Shaping a minibinder against a Glomeromycetes zinc-binding domain-containing protein

The surface this binder covers spans helices, loops and a short strand, mixing aromatic and aliphatic side chains with charged groups and exposed backbone. It belongs to a zinc-binding domain-containing protein from Glomeromycetes.

Target sequence: MEDYNDIDTKALAYAQRREGRCLGKVSPNTYLWSCKKGHQWEAPYKNMKQNYRWCNICPNVPERTCRYIFEDLLHKKFPLRKPKFLEGLHLDGYNEELGLAFEYSSNQHYQIVPFFHPQGQMNLDAQIWRDWEKKALCYREGVILITIPYCVVDLETFIRSALYAFSYLPIST

Starting 83-residue minibinder: SLFRMAMTPAIRKQLQKLYDMILDFVVNNPDATPEDVDALMDDPDVQEVLDALDDLVKNDEEREAVEQIVRRSRAAFKSMAEQ

Structure prediction before any mutation:
């Protein structure tokens, strides 16, 4: 016999942390979810929480997923920031207290993408240079920047491994 | 403790650089094997970082911590290379 009130409380809390709403059950294990923009979908709470899923219509799904994972694991906020030490560049997520940031690195950082690179290799080279400059500025400031490349399939495992490597998390059994 | 606040900024910088070098290698070489990740440790630029770490370490606690983090970084990317 399951405690549906305990699961409902967790579903409400998850939606609140994703800045949306849980609109209630549509079946014993499935809820109706709504994002801040009003997009709605049906899914089990377990599937949503365990897979760090949220709205698939809103932009920047991988970046938003990474942010949620960092915040869930570390219990600190990781808002998008343009710190002064980055001289106009941004970090997808940055917690100043921890000295820790992340950046989701999309395909355009590794391969020529005509939309972003109308001059081919020249544009890609300039982007690679800016990516390394961002890393150098973080190194100099003492900020740990965890770059998550687009080719990562399991974002949680990758992020846990990086946080473990830099001693932000203990060994997990 | 794996939550190491005692590491100097200089050591953390080199560890992050090492991590980023291995990451860059794996991303730019999607066919790389776990053995290729181990072989990368012999690259002269990687060895320069490892040598810098050796020079920066002052005591056995720091050395053990650095070695553990290097080992974890290698293991993470070897696992990534197996996918």

Every structure, gain, loss and neutral result here is computed rather than measured. Each candidate makes changes to the reference, the best design so far, and is compared with it. Residues belong to the binder unless assigned to the target.

Q: What is the predicted impact of Q16Y+K17Y+A76N on binding strength?

A: Predicted binding strength decreases sharply. In helix 1 of the reference, Gln16 and Lys17 rest against target Tyr139, and Gln16 hydrogen-bonds to the backbone of target Leu145. Ala76, in helix 4, grazes target Ser161. The candidate cannot be placed reliably on the target. Two adjacent tyrosines may crowd the interface, but no change is tested separately.

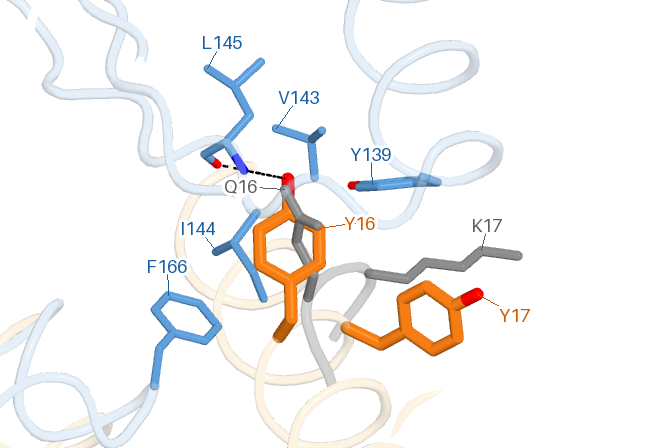
Q16Y+K17Y near target Tyr139, Ile144 and Leu145, with old side chains gray, new ones orange and target residues blue. Each close-up shows one of several predicted models, with close polar atoms joined by dashes; the text follows the consensus of the predictions, so the two can differ.

Q: Can Y19P be regarded as beneficial for engaging the target?

A: No, it is predicted to be highly detrimental. Tyr19 lies against target Ala162, Ala165 and Phe166, and with proline no dependable binding arrangement emerges. Proline removes the aromatic ring and probably also distorts helix 1, since it cannot donate a backbone hydrogen bond.

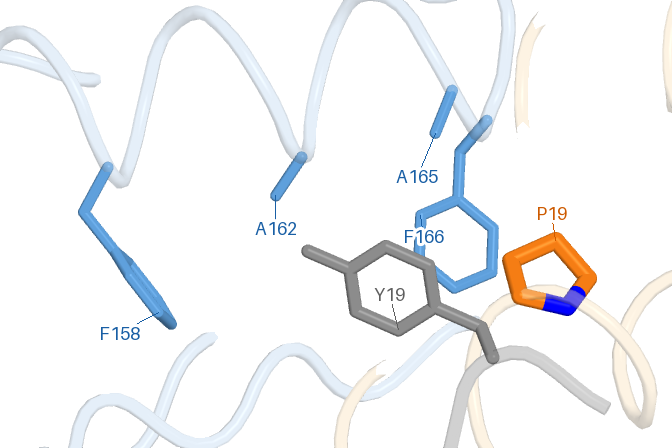
Y19P beside target Phe158, Ala162, Ala165 and Phe166.

Q: Is F3L+L15F+K17H expected to be affinity-enhancing, affinity-reducing or affinity-neutral?

A: Affinity-reducing, by prediction. In helix 1, Phe15 meets target Ala165 and Phe166, where Leu15 only brushed the latter. However, Leu3 gives up most of the contact that Phe3, in the N-terminal loop, made with target Ser167 and Tyr168, and His17 scarcely reaches target Tyr139. These losses may outweigh the gain.

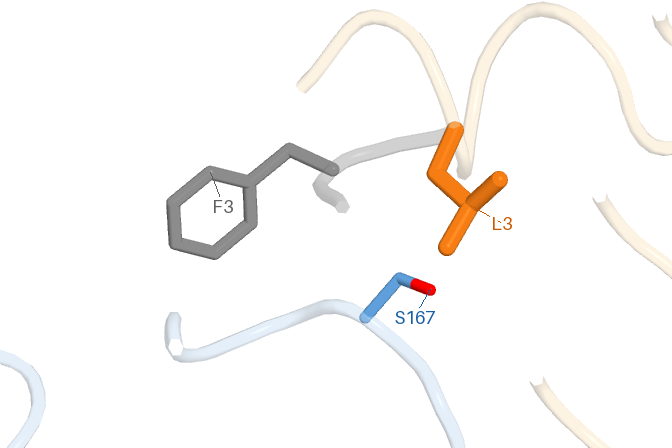
F3L near target Ser167, with the old binder overlaid on the new pose.

Q: What verdict would you give K17I for binding the target?

A: Favourable; predicted binding goes up, and this becomes the reference. Both lysine and isoleucine contact target Tyr139, but an uncharged, branched hydrocarbon plausibly suits that ring better. Elsewhere, Phe3 gains contact with target Ile144 and Phe166.

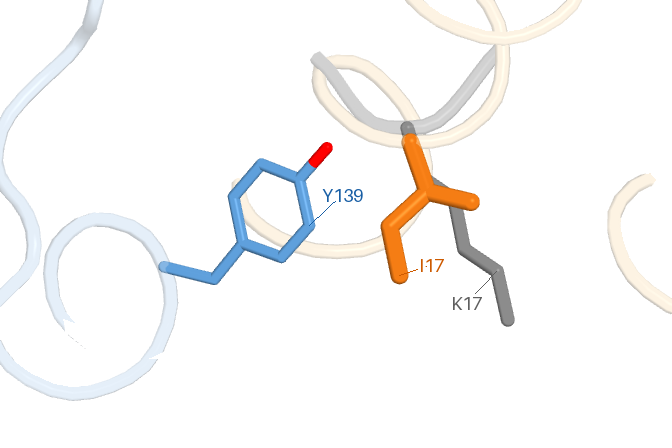
K17I beside target Tyr139.

Q: If we introduce S1M+L2Y+L23I, should we expect the binder to improve?

A: No, expect a decline. Met1 loses the hydrogen bond from Ser1 to the backbone of target Phe166, and Tyr2 only skims target Leu98. Like Leu23, Ile23 in helix 1 contacts target Pro149 and Phe158. The binder shifts and Phe3 leaves target Ile144 and Phe166, but no single change can be blamed.

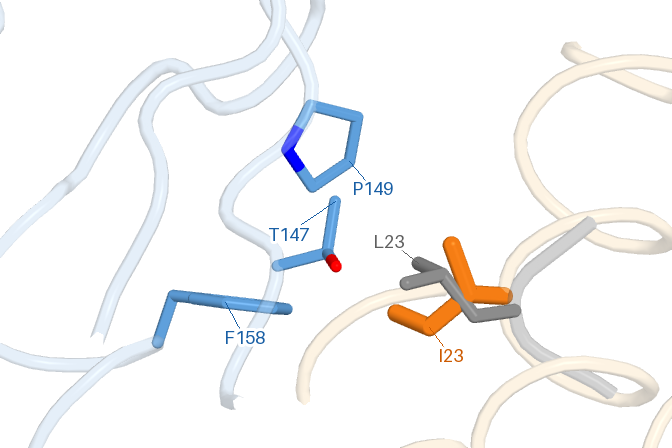
L23I among target Thr147, Pro149 and Phe158.

Q: With Q14E, is modelled binding increased, decreased or unchanged?

A: Essentially unchanged in the model, so the reference stays. Neither glutamine nor glutamate at this helix 1 position keeps contact with the target, which probably explains why the added charge matters little.

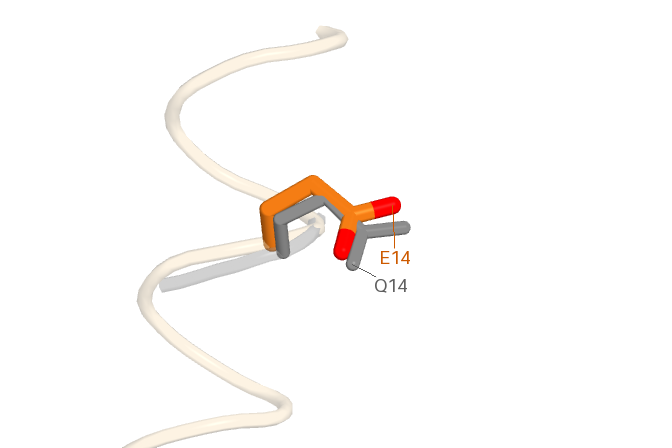
Q14E, with no target residue near enough to draw.

Q: What impact does L2P have on computed binding strength?

A: Computed binding strength is about the same, and Leu2 is kept. Proline sits against target Ser167, which leucine only grazes, but this closer loop contact brings no evident benefit.

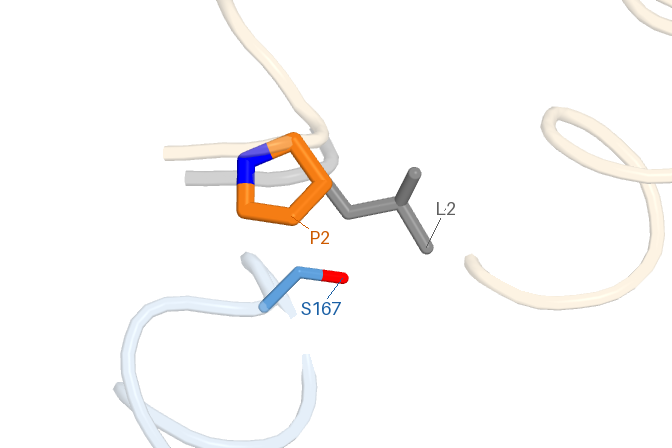
L2P beside target Ser167.

Q: Can S1G+F3R+S79F be considered beneficial for target engagement?

A: Yes, it is predicted to be beneficial, and all three changes carry forward. Gly1 and Arg3 lose the target contacts of Ser1 and Phe3, while Phe79 in helix 4 lightly touches target Thr157, where serine had no lasting partner. The binder repositions, bringing Met21 against target Phe116. The gain may come from this new seating, since the changed residues' own contacts do not explain it.

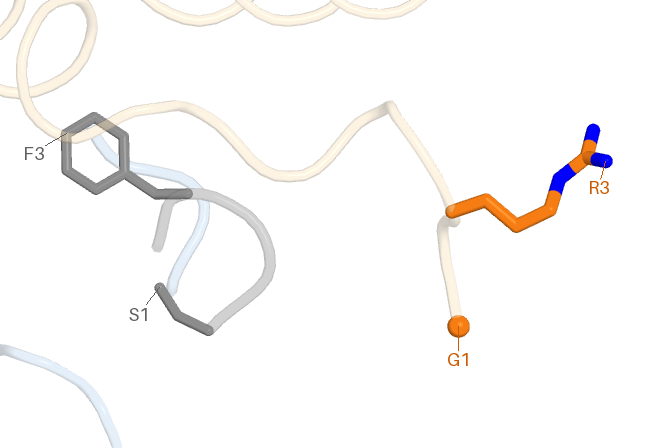
S1G+F3R, with the old binder overlaid on the new pose and no target residue near enough to draw.

Q: How would you categorise the predicted effect of K13D: affinity-enhancing, affinity-reducing or affinity-neutral?

A: It is predicted to reduce affinity. Asp13 contacts target Tyr139 as Lys13 does, and Arg12 gains contact with target Gly142, so the contacts offer no clear cause. Lysine's longer chain may cover the ring better, and aspartate is generally less suited to a helix.

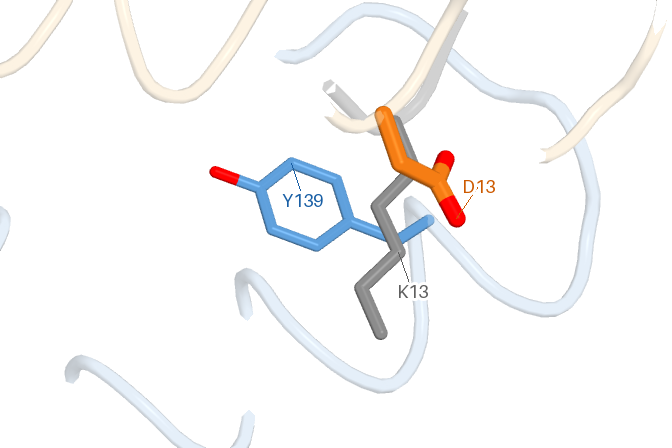
K13D beside target Tyr139.

Q: What is the verdict on L15I+N29Y+F79P?

A: Unfavourable; predicted binding goes down steeply. Ile15 contacts target Phe166 more fully, and loop residue 29 trades target Gln119 for packing and a backbone hydrogen bond at target Phe115. However, position 79 loses its light contact and Met21 leaves target Phe116. Proline may disrupt helix 4, though its effect is not isolated.

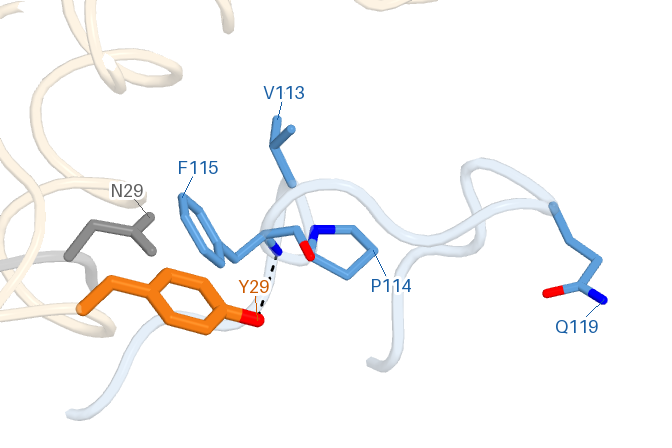
N29Y near target Val113, Pro114, Phe115 and Gln119.

Q: Should we expect improvement from Y19W+D20E+D43I?

A: No, a decline is expected. Trp19 keeps the partners of Tyr19. Glu20 retains the salt bridge to target Lys135 but lacks Asp20's hydrogen bond to target Tyr139 and contact with target Ile112. Loop residue 43 loses faint contacts with target Phe116 and Pro118. Aspartate's shorter reach may be what lets it serve both polar partners.

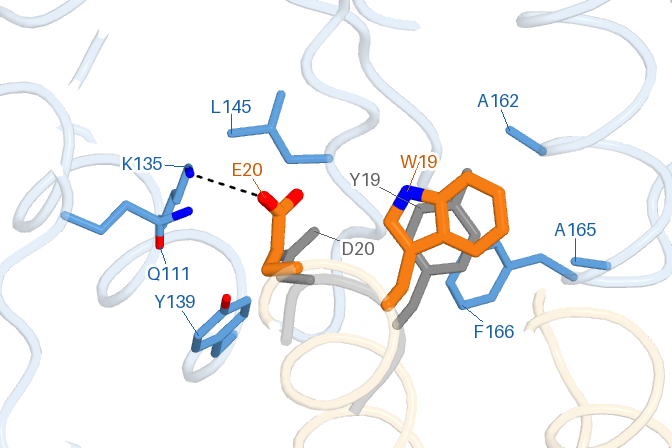
Y19W+D20E with target Lys135, Tyr139, Ala162, Ala165 and Phe166.

Q: Would you classify predicted binding after L23F+D24T+R72W as increased, decreased or unchanged?

A: Greatly decreased in the prediction. Phe23 keeps target Pro149 but leaves target Ile112 and Phe158. Thr24 lacks Asp24's hydrogen bonds to the target backbone at Ile112 and Val113. In helix 4, Trp72 lies on target Phe158, abandoning Arg72's hydrogen bonds to target Tyr164 and Ser167. The binder shifts, and Tyr19 leaves target Ala162 and Ala165. Added bulk and lost polar anchors could both contribute.

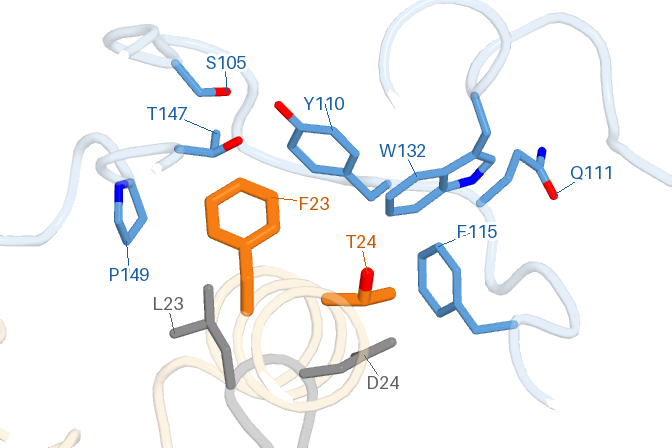
L23F+D24T near target Tyr110, Trp132, Thr147 and Pro149.

Q: How does M21L+I69T+R72E affect modelled binding strength?

A: Modelled binding strength decreases markedly. Leu21 only brushes target Phe116. Thr69 and Glu72, both in helix 4, hydrogen-bond to the backbone of target Ala165, but arginine's hydrogen bonds are gone. The binder moves, separating Tyr19 from target Ala165 and Leu23 from target Phe158. Replacing a long, positive hydrogen-bond donor with an acid is one plausible cause.

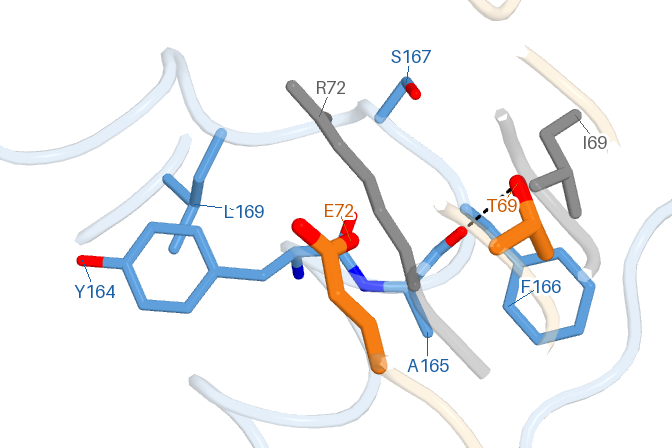
I69T+R72E near target Tyr164, Ala165, Phe166 and Ser167.

Q: Is L23D+N28F+I69F beneficial for engaging the target?

A: No, it is computed to be severely detrimental. In the reference, Leu23 nestles among target Ile112, Pro149 and Phe158, Asn28 hydrogen-bonds to the backbone of target Tyr110, and Ile69 skims the target around Phe166. The candidate has no trustworthy placement. Burying aspartate in leucine's nonpolar site would probably be costly, although the two phenylalanines may also matter.

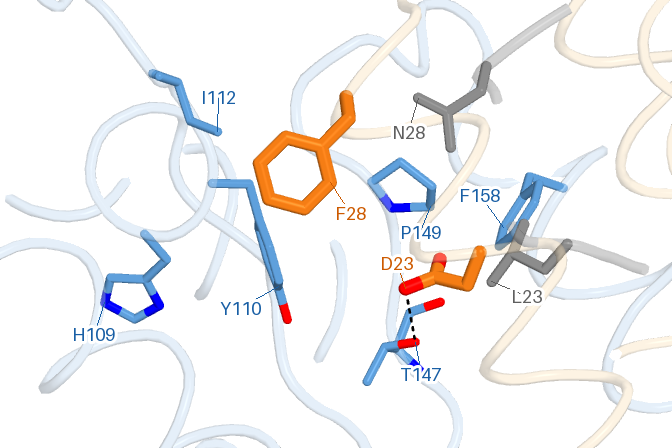
L23D+N28F with target Tyr110, Ile112, Pro149 and Phe158.

Q: Is M21L+V37I+S73Q predicted to be affinity-enhancing, affinity-reducing or affinity-neutral?

A: Affinity-enhancing in the model, and it becomes the reference. Leu21 maintains methionine's contact with target Phe116, and position 37 in helix 2 stays off the interface. Gln73 rests on target Ala165, which serine hardly reached, and Met80 gains target Ser161, though Asn28 loses its hydrogen bond. Closer packing along helix 4 may be responsible. M21L also appeared in a much poorer candidate, so its own contribution is unclear.

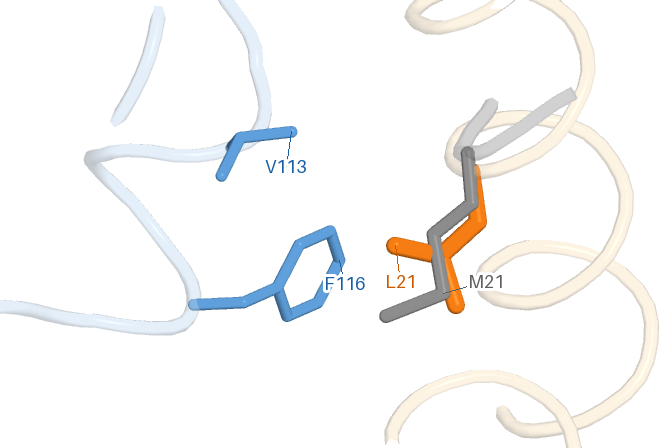
M21L beside target Val113 and Phe116.

Q: What verdict does K13F+Q16Y+D24Y earn?

A: Unfavourable; computed binding drops a long way. Phe13 stays on target Tyr139. Tyr16 keeps the backbone hydrogen bond to target Leu145 but loses target Ile144, and Tyr24 adds target Tyr110 and Gln111. The binder shifts, and Leu2 exchanges target Leu74, Leu98 and Tyr168 for target Ile144 and Phe166. Three new rings may be too bulky for the previous fit.

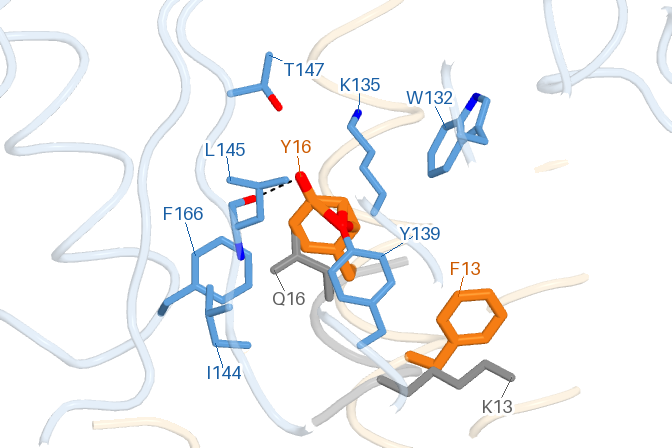
K13F+Q16Y near target Lys135, Tyr139, Leu145 and Phe166.

The best design overall carries K17I, S1G+F3R+S79F and M21L+V37I+S73Q. It is predicted to be far better than the start, and its interface is modelled with confidence.

Final sequence: GLRRMAMTPAIRKQLQILYDLILDFVVNNPDATPEDIDALMDDPDVQEVLDALDDLVKNDEEREAVEQIVRRQRAAFKFMAEQ

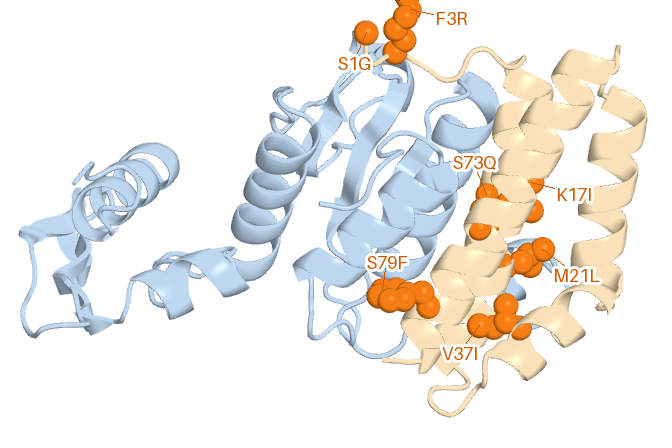
The final complex, with the target pale blue, the binder pale orange and side chains that differ from the start as orange spheres.

For this target, the predictions favour an interface carried by helix 1 and supported by helix 4. Around target Tyr139, they prefer isoleucine to lysine at position 17 and lysine to aspartate at position 13, both shown by single changes. They also favour an aromatic residue at 19 against target Ala162, Ala165 and Phe166, although only proline is tested alone there.

The remaining preferences are inferred from combined changes and final contacts. Medium-sized nonpolar side chains suit position 21, against target Phe116, and positions 23 and 27, around target Tyr110 and Pro149. Polar anchors flank this packing: Gln16 bonds to the backbone of target Leu145, Asp20 to target Lys135 and Tyr139, and Arg72 to the backbone of target Tyr164. Gln73, Ala76 and Met80 cover the target helix from Phe158 to Ala165.

The predictions discourage proline within these helices, acidic residues at 23 or 72, and several bulky rings added at once, as in both candidates with Tyr16. Extra contacts alone are a poor guide, because several candidates gain them and still fare worse.